The target is a 4a-hydroxytetrahydrobiopterin dehydratase from Bacteriovoracales. The binding site runs along one helix, through the following loop and onto a strand, and the binder is a helical miniprotein of 77 residues.

Target sequence: MSLSQKNCIPCKGGVPPLRKEDKYKLLTELNPEWKLIDDDKKIFLEIKFKDFKSPMELANQIAMLADEQWHHPDLEISYGRLAIKMWTHKIDDLVESDFIFASKVDKLINEFSIRS

Starting binder: GREELVREAVEFAAREGFRMSEEEARRFLDYMIERFKRAAGLSPEEFFALAAGEDFSLLNDLVEIYIRRERRARARR

Modelled complex:
């Protein structure tokens, strides 16, 4: 079962952050452009566009995914750019659900690129 | 070091029924070194230490992912 086929598990009290090695393993299952940032506590993806409308459209699709999975990234939108930052706020670190969400975003990006 | 990881990758792959030459293992490791440098700022030394840790746990996980992807690619041909 691929990461994108799993569902984000609601954060329950006491869920520990992923071990460093597990973060690296899960990162390799994502689009190679995903990065670990903020002392390996967040994952980050930046997507470039040629207009303002396209990043807004993709961001709205990500918003729908976030509400469906009840797992929400930070999004930054500017002309020609969408930046996505994902982590579990309650623990200020990463859990598997953050990577599951990122893998679903990867699928949205691929589908978005095909239609564009 | 790097040669230690090359030998372990080849041996692990063989245990998983996948033939991986030393040359292929070196290319795989060079790709992983560059990927983690770009994605997380790791030096090659930091990657070597992490990959070898816990009896090569991370390395073997990465080789398993590589094998899975190679098998899928070959099945599509």
């Amino acid at each position: 079962m691929s990461l994108s086929q799993k569902n984000c598990i609601p954060c329950k009290g006491g869920v520990p952050p992923l071990r460093k090695e597990d973060k690296y393993k899960l990162l390799t299952e994502l689009n190679p452009e995903w990065k670990l940032i903020d002392d390996d506590k967040k994952i980050f993806l930046e997507i470039k566009f040629k207009d303002f409308k396209s990043p807004m459209e993709l961001a709205n699709q990500i918003a729908m995914l976030a509400d469906e999975q009840w797992h929400h990234p930070d999004l930054e939108i500017s002309y020609g750019r969408l930046a996505i930052k994902m982590w579990t706020h309650k623990i200020d670190d990463l859990v598997e659900s953050d990577f599951i969400f990122a893998s679903k975003v990867d699928k949205l990006i691929n589908e978005f690129s095909i239609r564009s | 070091g790097r040669e230690e990881l090359v030998r372990e990758a080849v041996e692990f792959a063989a245990r998983e029924g996948f033939r991986m030459s030393e040359e292929e293992a070196r290319r795989f490791l060079d790709y992983m070194i560059e990927r983690f440098k770009r994605a997380a700022g790791l030096s090659p030394e930091e990657f070597f230490a992490l990959a070898a840790g816990e009896d090569f746990s991370l390395l073997n996980d990465l080789v398993e992912i590589y094998i899975r992807r190679e098998r899928r690619a070959r099945a599509r041909r």

The target's helix presents Tyr24 and Thr28 among the charged Glu21, Lys25 and Glu29. Arg19 lies just before it, and Pro32 and Glu33 lead on to Leu36 in the strand. The binder meets this surface mainly with helices 2 and 4. Every structure and outcome described here is a computational prediction, untested in the laboratory. Each mutant is made from, and compared with, the best design so far, called the incumbent.

The first mutant is R35N/A39Y/L50Y. In binder helix 2, Arg35 hydrogen-bonds to the backbone of target Leu27, Thr28 and Leu30, while Ala39 pairs backbone to backbone with target Leu36. Leu50, in helix 3, rests on target Lys20 and Tyr24. Computed binding goes down, and the edits are dropped. The binder cannot be placed reliably, and no single edit can be blamed.

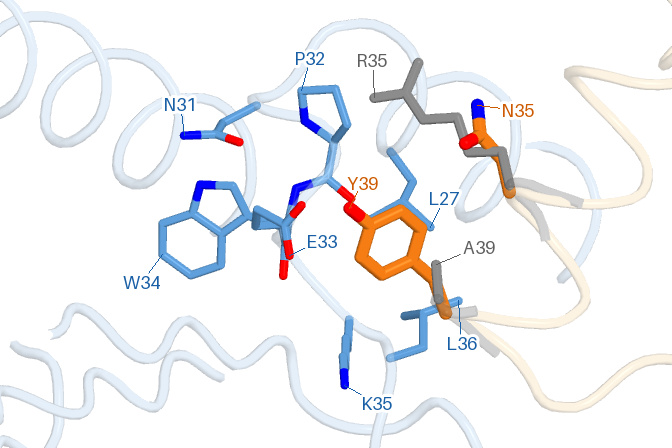
A39Y and R35N laid onto the incumbent's pose, with old side chains gray, new ones orange and target residues, including Leu27, Pro32 and Leu36, blue. Dashes in these pictures mark polar contacts in a single prediction; the text goes by what most predictions agree on, which may be fewer bonds.

R35H changes only the binder's Arg35, which also lies against target Thr28 and Pro32. The mutant comes out behind in the prediction and has no trustworthy docked position. Histidine may be too short to reproduce arginine's hydrogen bonds and too polar to make up for them by packing.

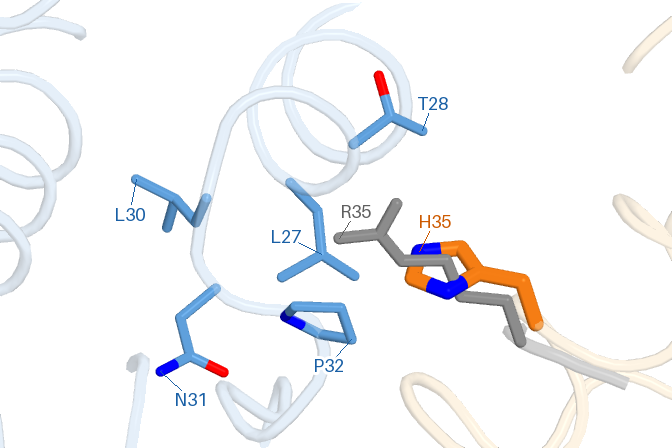
R35H beside target Leu27, Thr28, Leu30 and Pro32.

In binder helix 4, L58F replaces a leucine that touches target Glu21, Tyr24 and Lys25. Predicted affinity is higher, and this becomes the incumbent. The ring meets the same residues, while binder Asp61 gains a salt bridge to target Lys25 and the packing of helices 2 and 3 shifts. The benefit may come from these adjustments in this particular design more than from the ring itself.

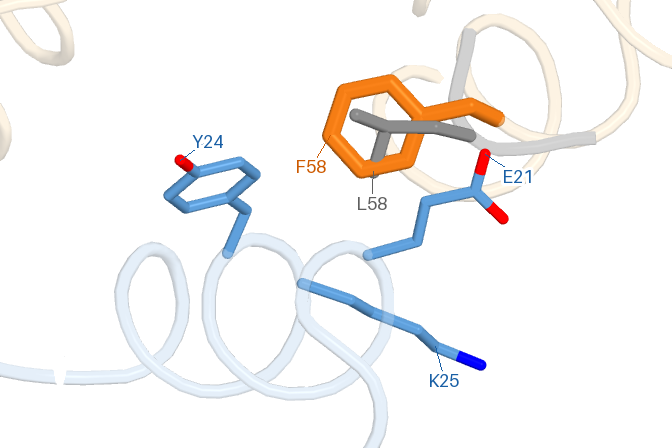
L58F with target Glu21, Tyr24 and Lys25.

L42I/L50Y/R72H alters the binder's loop residue Leu42, which touches target Tyr24; Leu50, now against target Glu21 and Tyr24; and Arg72 in helix 4, which has no lasting partner. Computed binding drops sharply, leaving no dependable pose, and the incumbent stays. Crowding around target Tyr24 is plausible, but L50Y has appeared only alongside other edits, so its share is unknown.

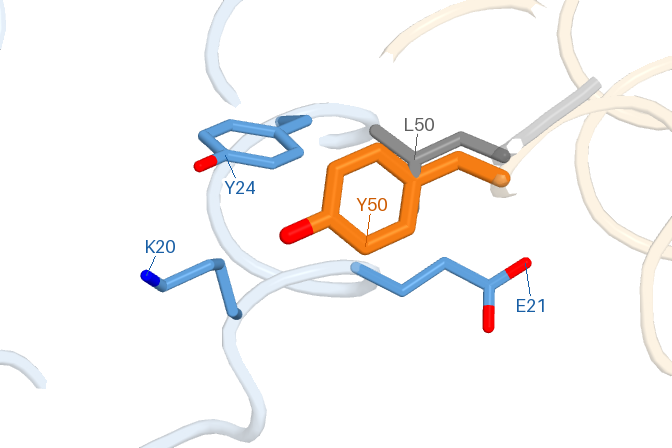
L50Y near target Lys20, Glu21 and Tyr24.

F36L trims a phenylalanine in binder helix 2 that sits on target Tyr24 and Thr28. The edit is predicted to improve binding greatly and is carried forward. Leucine keeps both partners, while binder Met32 now reaches target Thr28 and binder Ala40 reaches target Leu36. A smaller hydrophobic side chain probably lets the helix settle more snugly, bringing its neighbours into contact.

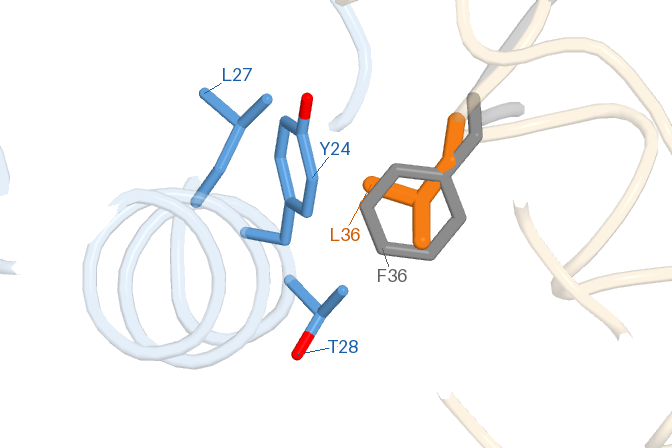
F36L with target Tyr24, Leu27 and Thr28.

Next comes R27E/A39R/F58L. The binder's Arg27, in helix 2, makes no regular contact, its Ala39 bonds to the target strand, and its Phe58 now touches target Glu21 and Tyr24. This mutant comes out far behind in the prediction and is discarded. No reliable complex emerges. A long arginine at position 39 might obstruct the close approach of the backbones, though that edit is not tested alone.

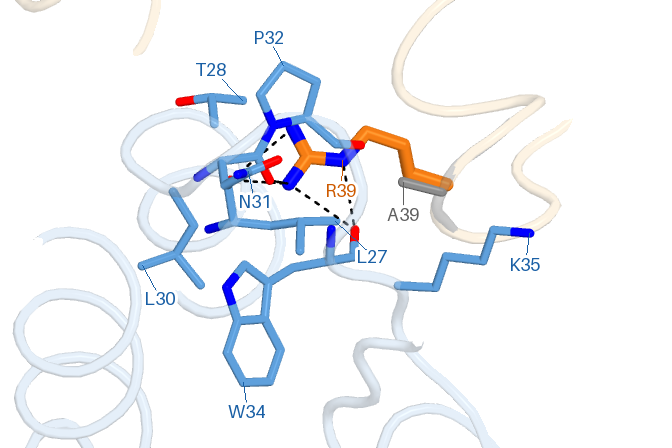
A39R amid target residues including Leu27, Pro32, Trp34 and Lys35.

F58N puts a small polar amide in place of the binder ring that covers target Glu21 and Tyr24. Predicted affinity is lower, so phenylalanine stays. Asparagine leaves both residues and hydrogen-bonds to target Lys25, which binder Leu62 also now touches. The new bond apparently does not repay the lost nonpolar packing, perhaps because water already serves a surface lysine well.

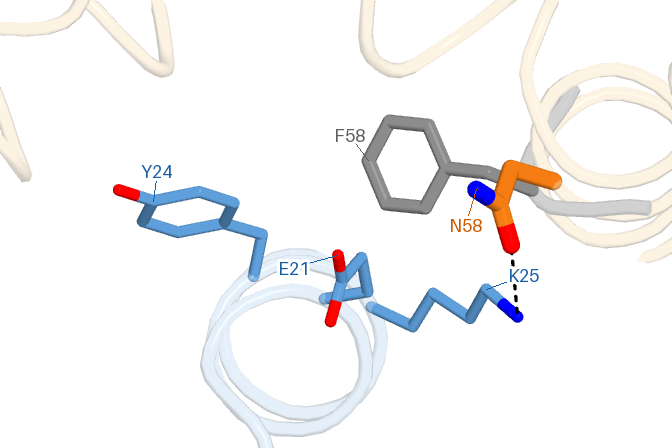
F58N alongside target Glu21, Tyr24 and Lys25.

V10I/S57K/L59F changes Val10 in binder helix 1 and Ser57 and Leu59 in helix 4, none of which consistently touches the target. Computed binding goes up, and all three edits join the incumbent. The new side chains make no lasting target contact either, so the contacts do not explain the gain. Better packing within the binder is one possibility.

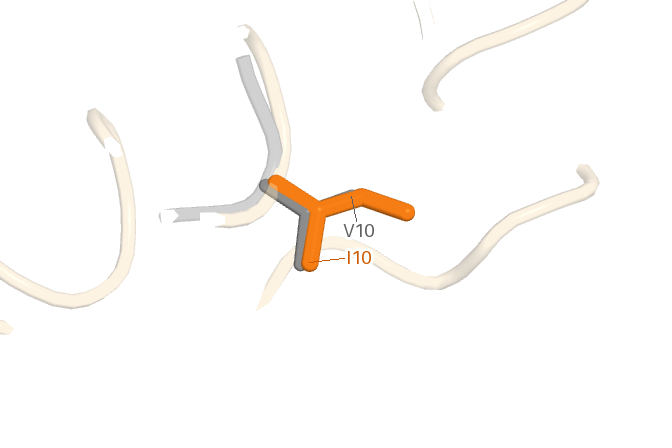
V10I in the binder, with no target residue near enough to draw.

A40I enlarges an alanine in binder helix 2 that nestles against target Tyr24 and Leu36. Predicted affinity is much lower, and alanine is retained. Isoleucine touches the same residues, but the binder's own Leu36 loses its hold on target Tyr24 and Thr28. The branched side chain seems to act as a wedge, keeping its own contacts while lifting a neighbour away.

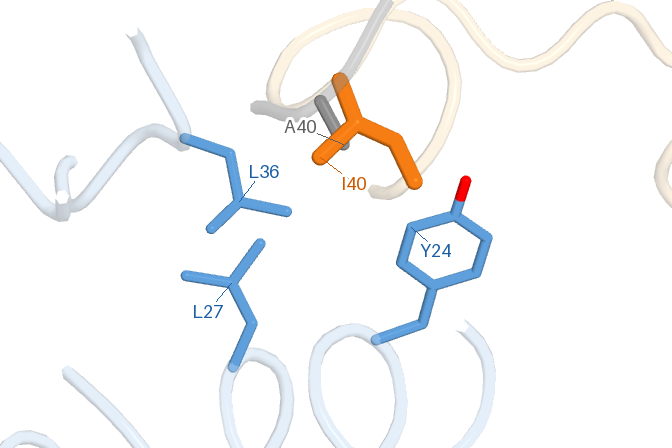
A40I with the target's Tyr24, Leu27 and Leu36.

R69E reverses a charge in binder helix 4, where Arg69 hydrogen-bonds to the backbone of target Thr28 and Glu29 and leans on the latter. Computed binding is essentially unchanged, and the incumbent stands. Glutamate makes no persistent contact, which suggests that the arginine's bonds, however convincing they look, add little overall.

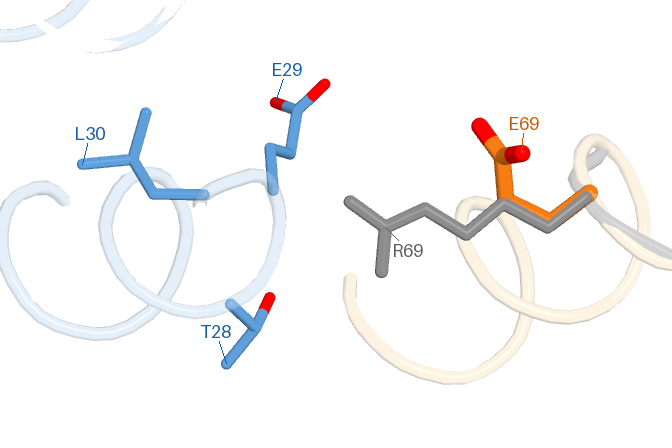
R69E near target Thr28, Glu29 and Leu30.

Earlier in the same helix, D61H replaces the aspartate that forms a salt bridge with target Lys25. The edit is predicted to impair binding severely and is not kept. Histidine still touches the lysine, but the salt bridge is gone. Since histidine is mostly neutral, the likely lesson is that this position needs negative charge as well as contact.

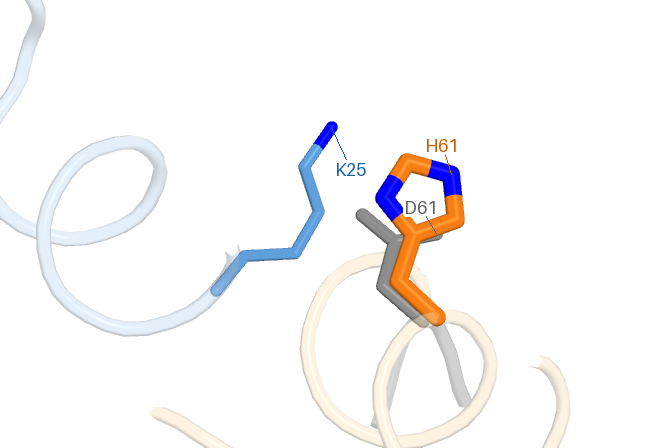
D61H facing target Lys25.

F58L, now by itself, restores the binder's original leucine where phenylalanine lies on target Glu21 and Tyr24. The two designs come out about level in the prediction, and Phe58 remains. Leucine covers both residues and target Lys25 too. The ring's earlier advantage therefore seems to depend on the surrounding sequence, which has since changed.

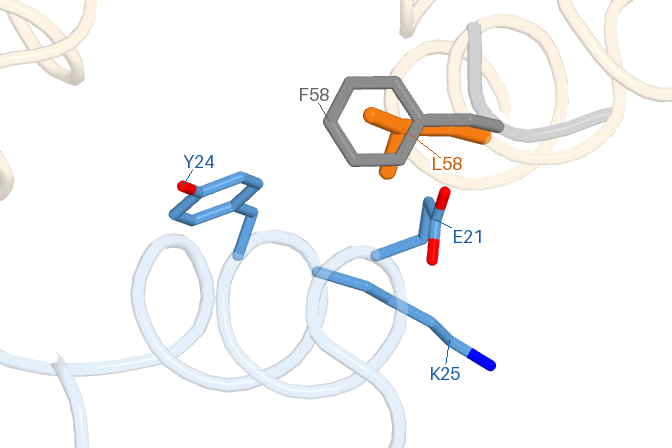
F58L with target Glu21, Tyr24 and Lys25.

R38V/L42P/R69I replaces Arg38 of binder helix 2, salt-bridged to target Glu33, along with Leu42 on target Tyr24 and Arg69 on the target backbone. Computed binding goes down steeply, and the mutant is set aside. Valine only grazes target Lys35, proline still meets Tyr24, and isoleucine finds no stable partner. Binder Ala40 also parts from target Tyr24 and Leu36. Because losing Arg69 was tolerated before, suspicion falls on the missing salt bridge or a loop reshaped by proline, and the two cannot be separated.

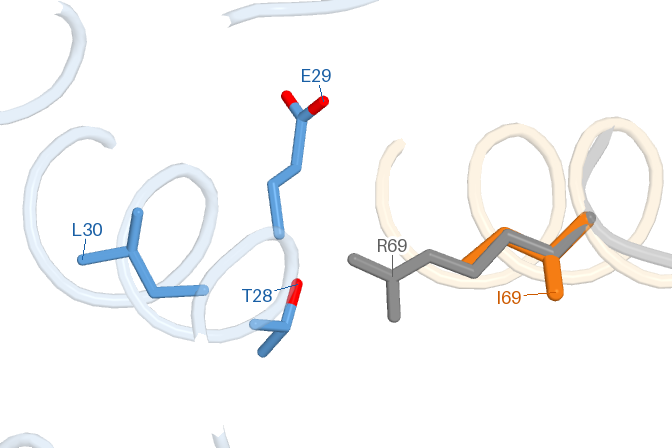
R69I beside target Thr28, Glu29 and Leu30.

L36T substitutes threonine for the binder leucine that rests on target Tyr24 and Thr28. The prediction puts this mutant far behind, so leucine is kept. Threonine holds neither contact, and binder Arg35 loses its hydrogen bond to target Thr28, although binder Ala39 picks up target Leu27. Threonine is probably too short and polar for a patch that leucine fills well.

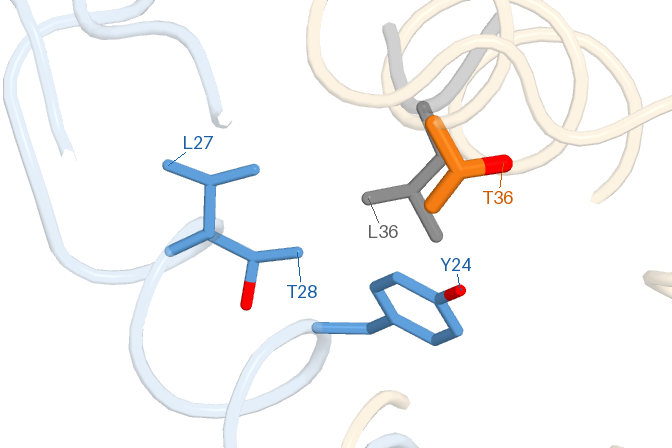
The binder's L36T with target Tyr24, Leu27 and Thr28.

D61P returns to the binder aspartate paired with target Lys25. Predicted affinity is far lower, and the incumbent is unchanged. Proline touches the lysine without pairing with its charge. Binder Ala39 gains contact with target Leu27, but binder Glu54 loses its salt bridge to target Arg19. Besides removing the charge, proline lacks a backbone amide hydrogen and may distort helix 4.

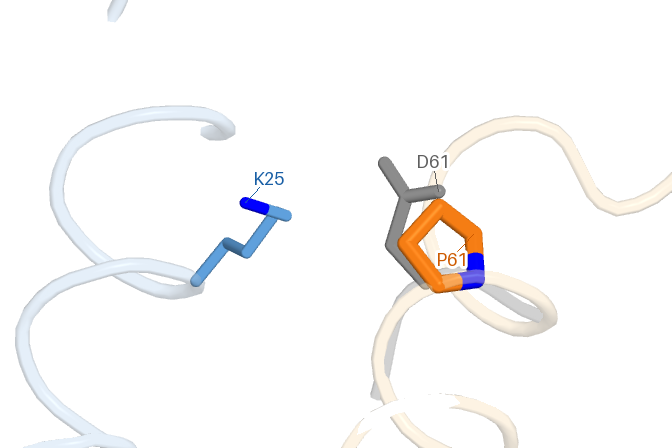
D61P next to target Lys25.

R35F swaps in an aromatic ring for the binder arginine that bonds to the target backbone and lies across target Thr28 and Pro32. Computed binding holds about steady, and the edit is not adopted. Phenylalanine presses against target Leu27, Thr28 and Pro32, and binder Arg38 gains a hydrogen bond to the Pro32 backbone, while binder Leu36 and Leu62 leave target Thr28. These new contacts appear to offset the lost ones in a way that histidine could not.

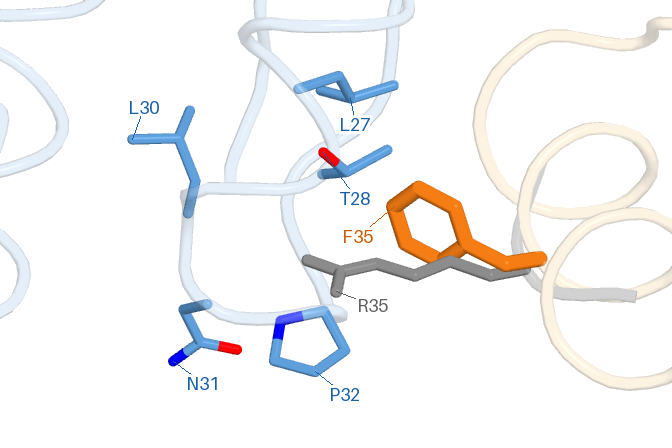
R35F with target Leu27, Thr28, Leu30 and Pro32.

The best design overall carries V10I/F36L/S57K/L58F/L59F. Its predicted affinity is much higher than that of the starting binder, and its interface is modelled with confidence.

Final binder: GREELVREAIEFAAREGFRMSEEEARRFLDYMIERLKRAAGLSPEEFFALAAGEDFKFFNDLVEIYIRRERRARARR

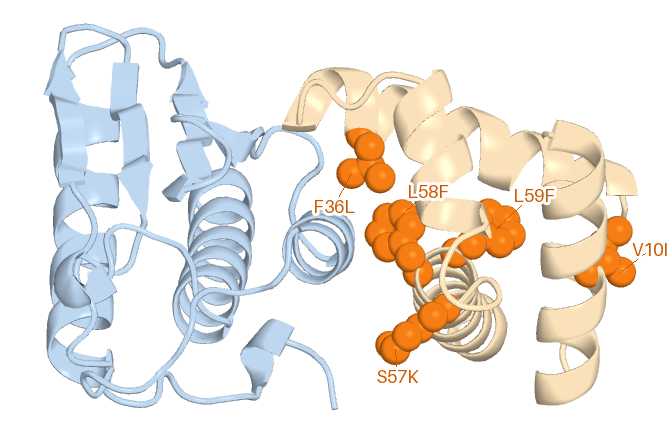
The whole final complex, with the target pale blue, the binder pale orange and side chains that differ from the start as orange spheres.

Against this target, the predictions favor a closely fitted hydrophobic patch over target Tyr24 and Thr28. Binder position 36 does best with leucine, ahead of both bulkier phenylalanine and smaller, polar threonine. Position 40 prefers alanine to isoleucine, and position 58 suits phenylalanine or leucine better than asparagine. Binder Leu42 and Leu50 complete the patch, and Ala39 pairs with the target strand. Keeping these three is prudent, although they are only ever edited in combinations.

Around that patch, the predictions favor complementary charges, most clearly binder Asp61 against target Lys25. The binder's Arg38, Glu54 and Arg68 pair with target Glu33, Arg19 and Glu29 respectively, but their individual worth is untested. Binder position 35 accepts either arginine's hydrogen bonds or phenylalanine's packing, and Arg69 appears dispensable. Away from the interface, Ile10, Lys57 and Phe59 help as a group. The changes to avoid are added bulk where helix 2 approaches the target closely, small polar residues in the hydrophobic patch, histidine at position 35, and loss of the negative charge at position 61.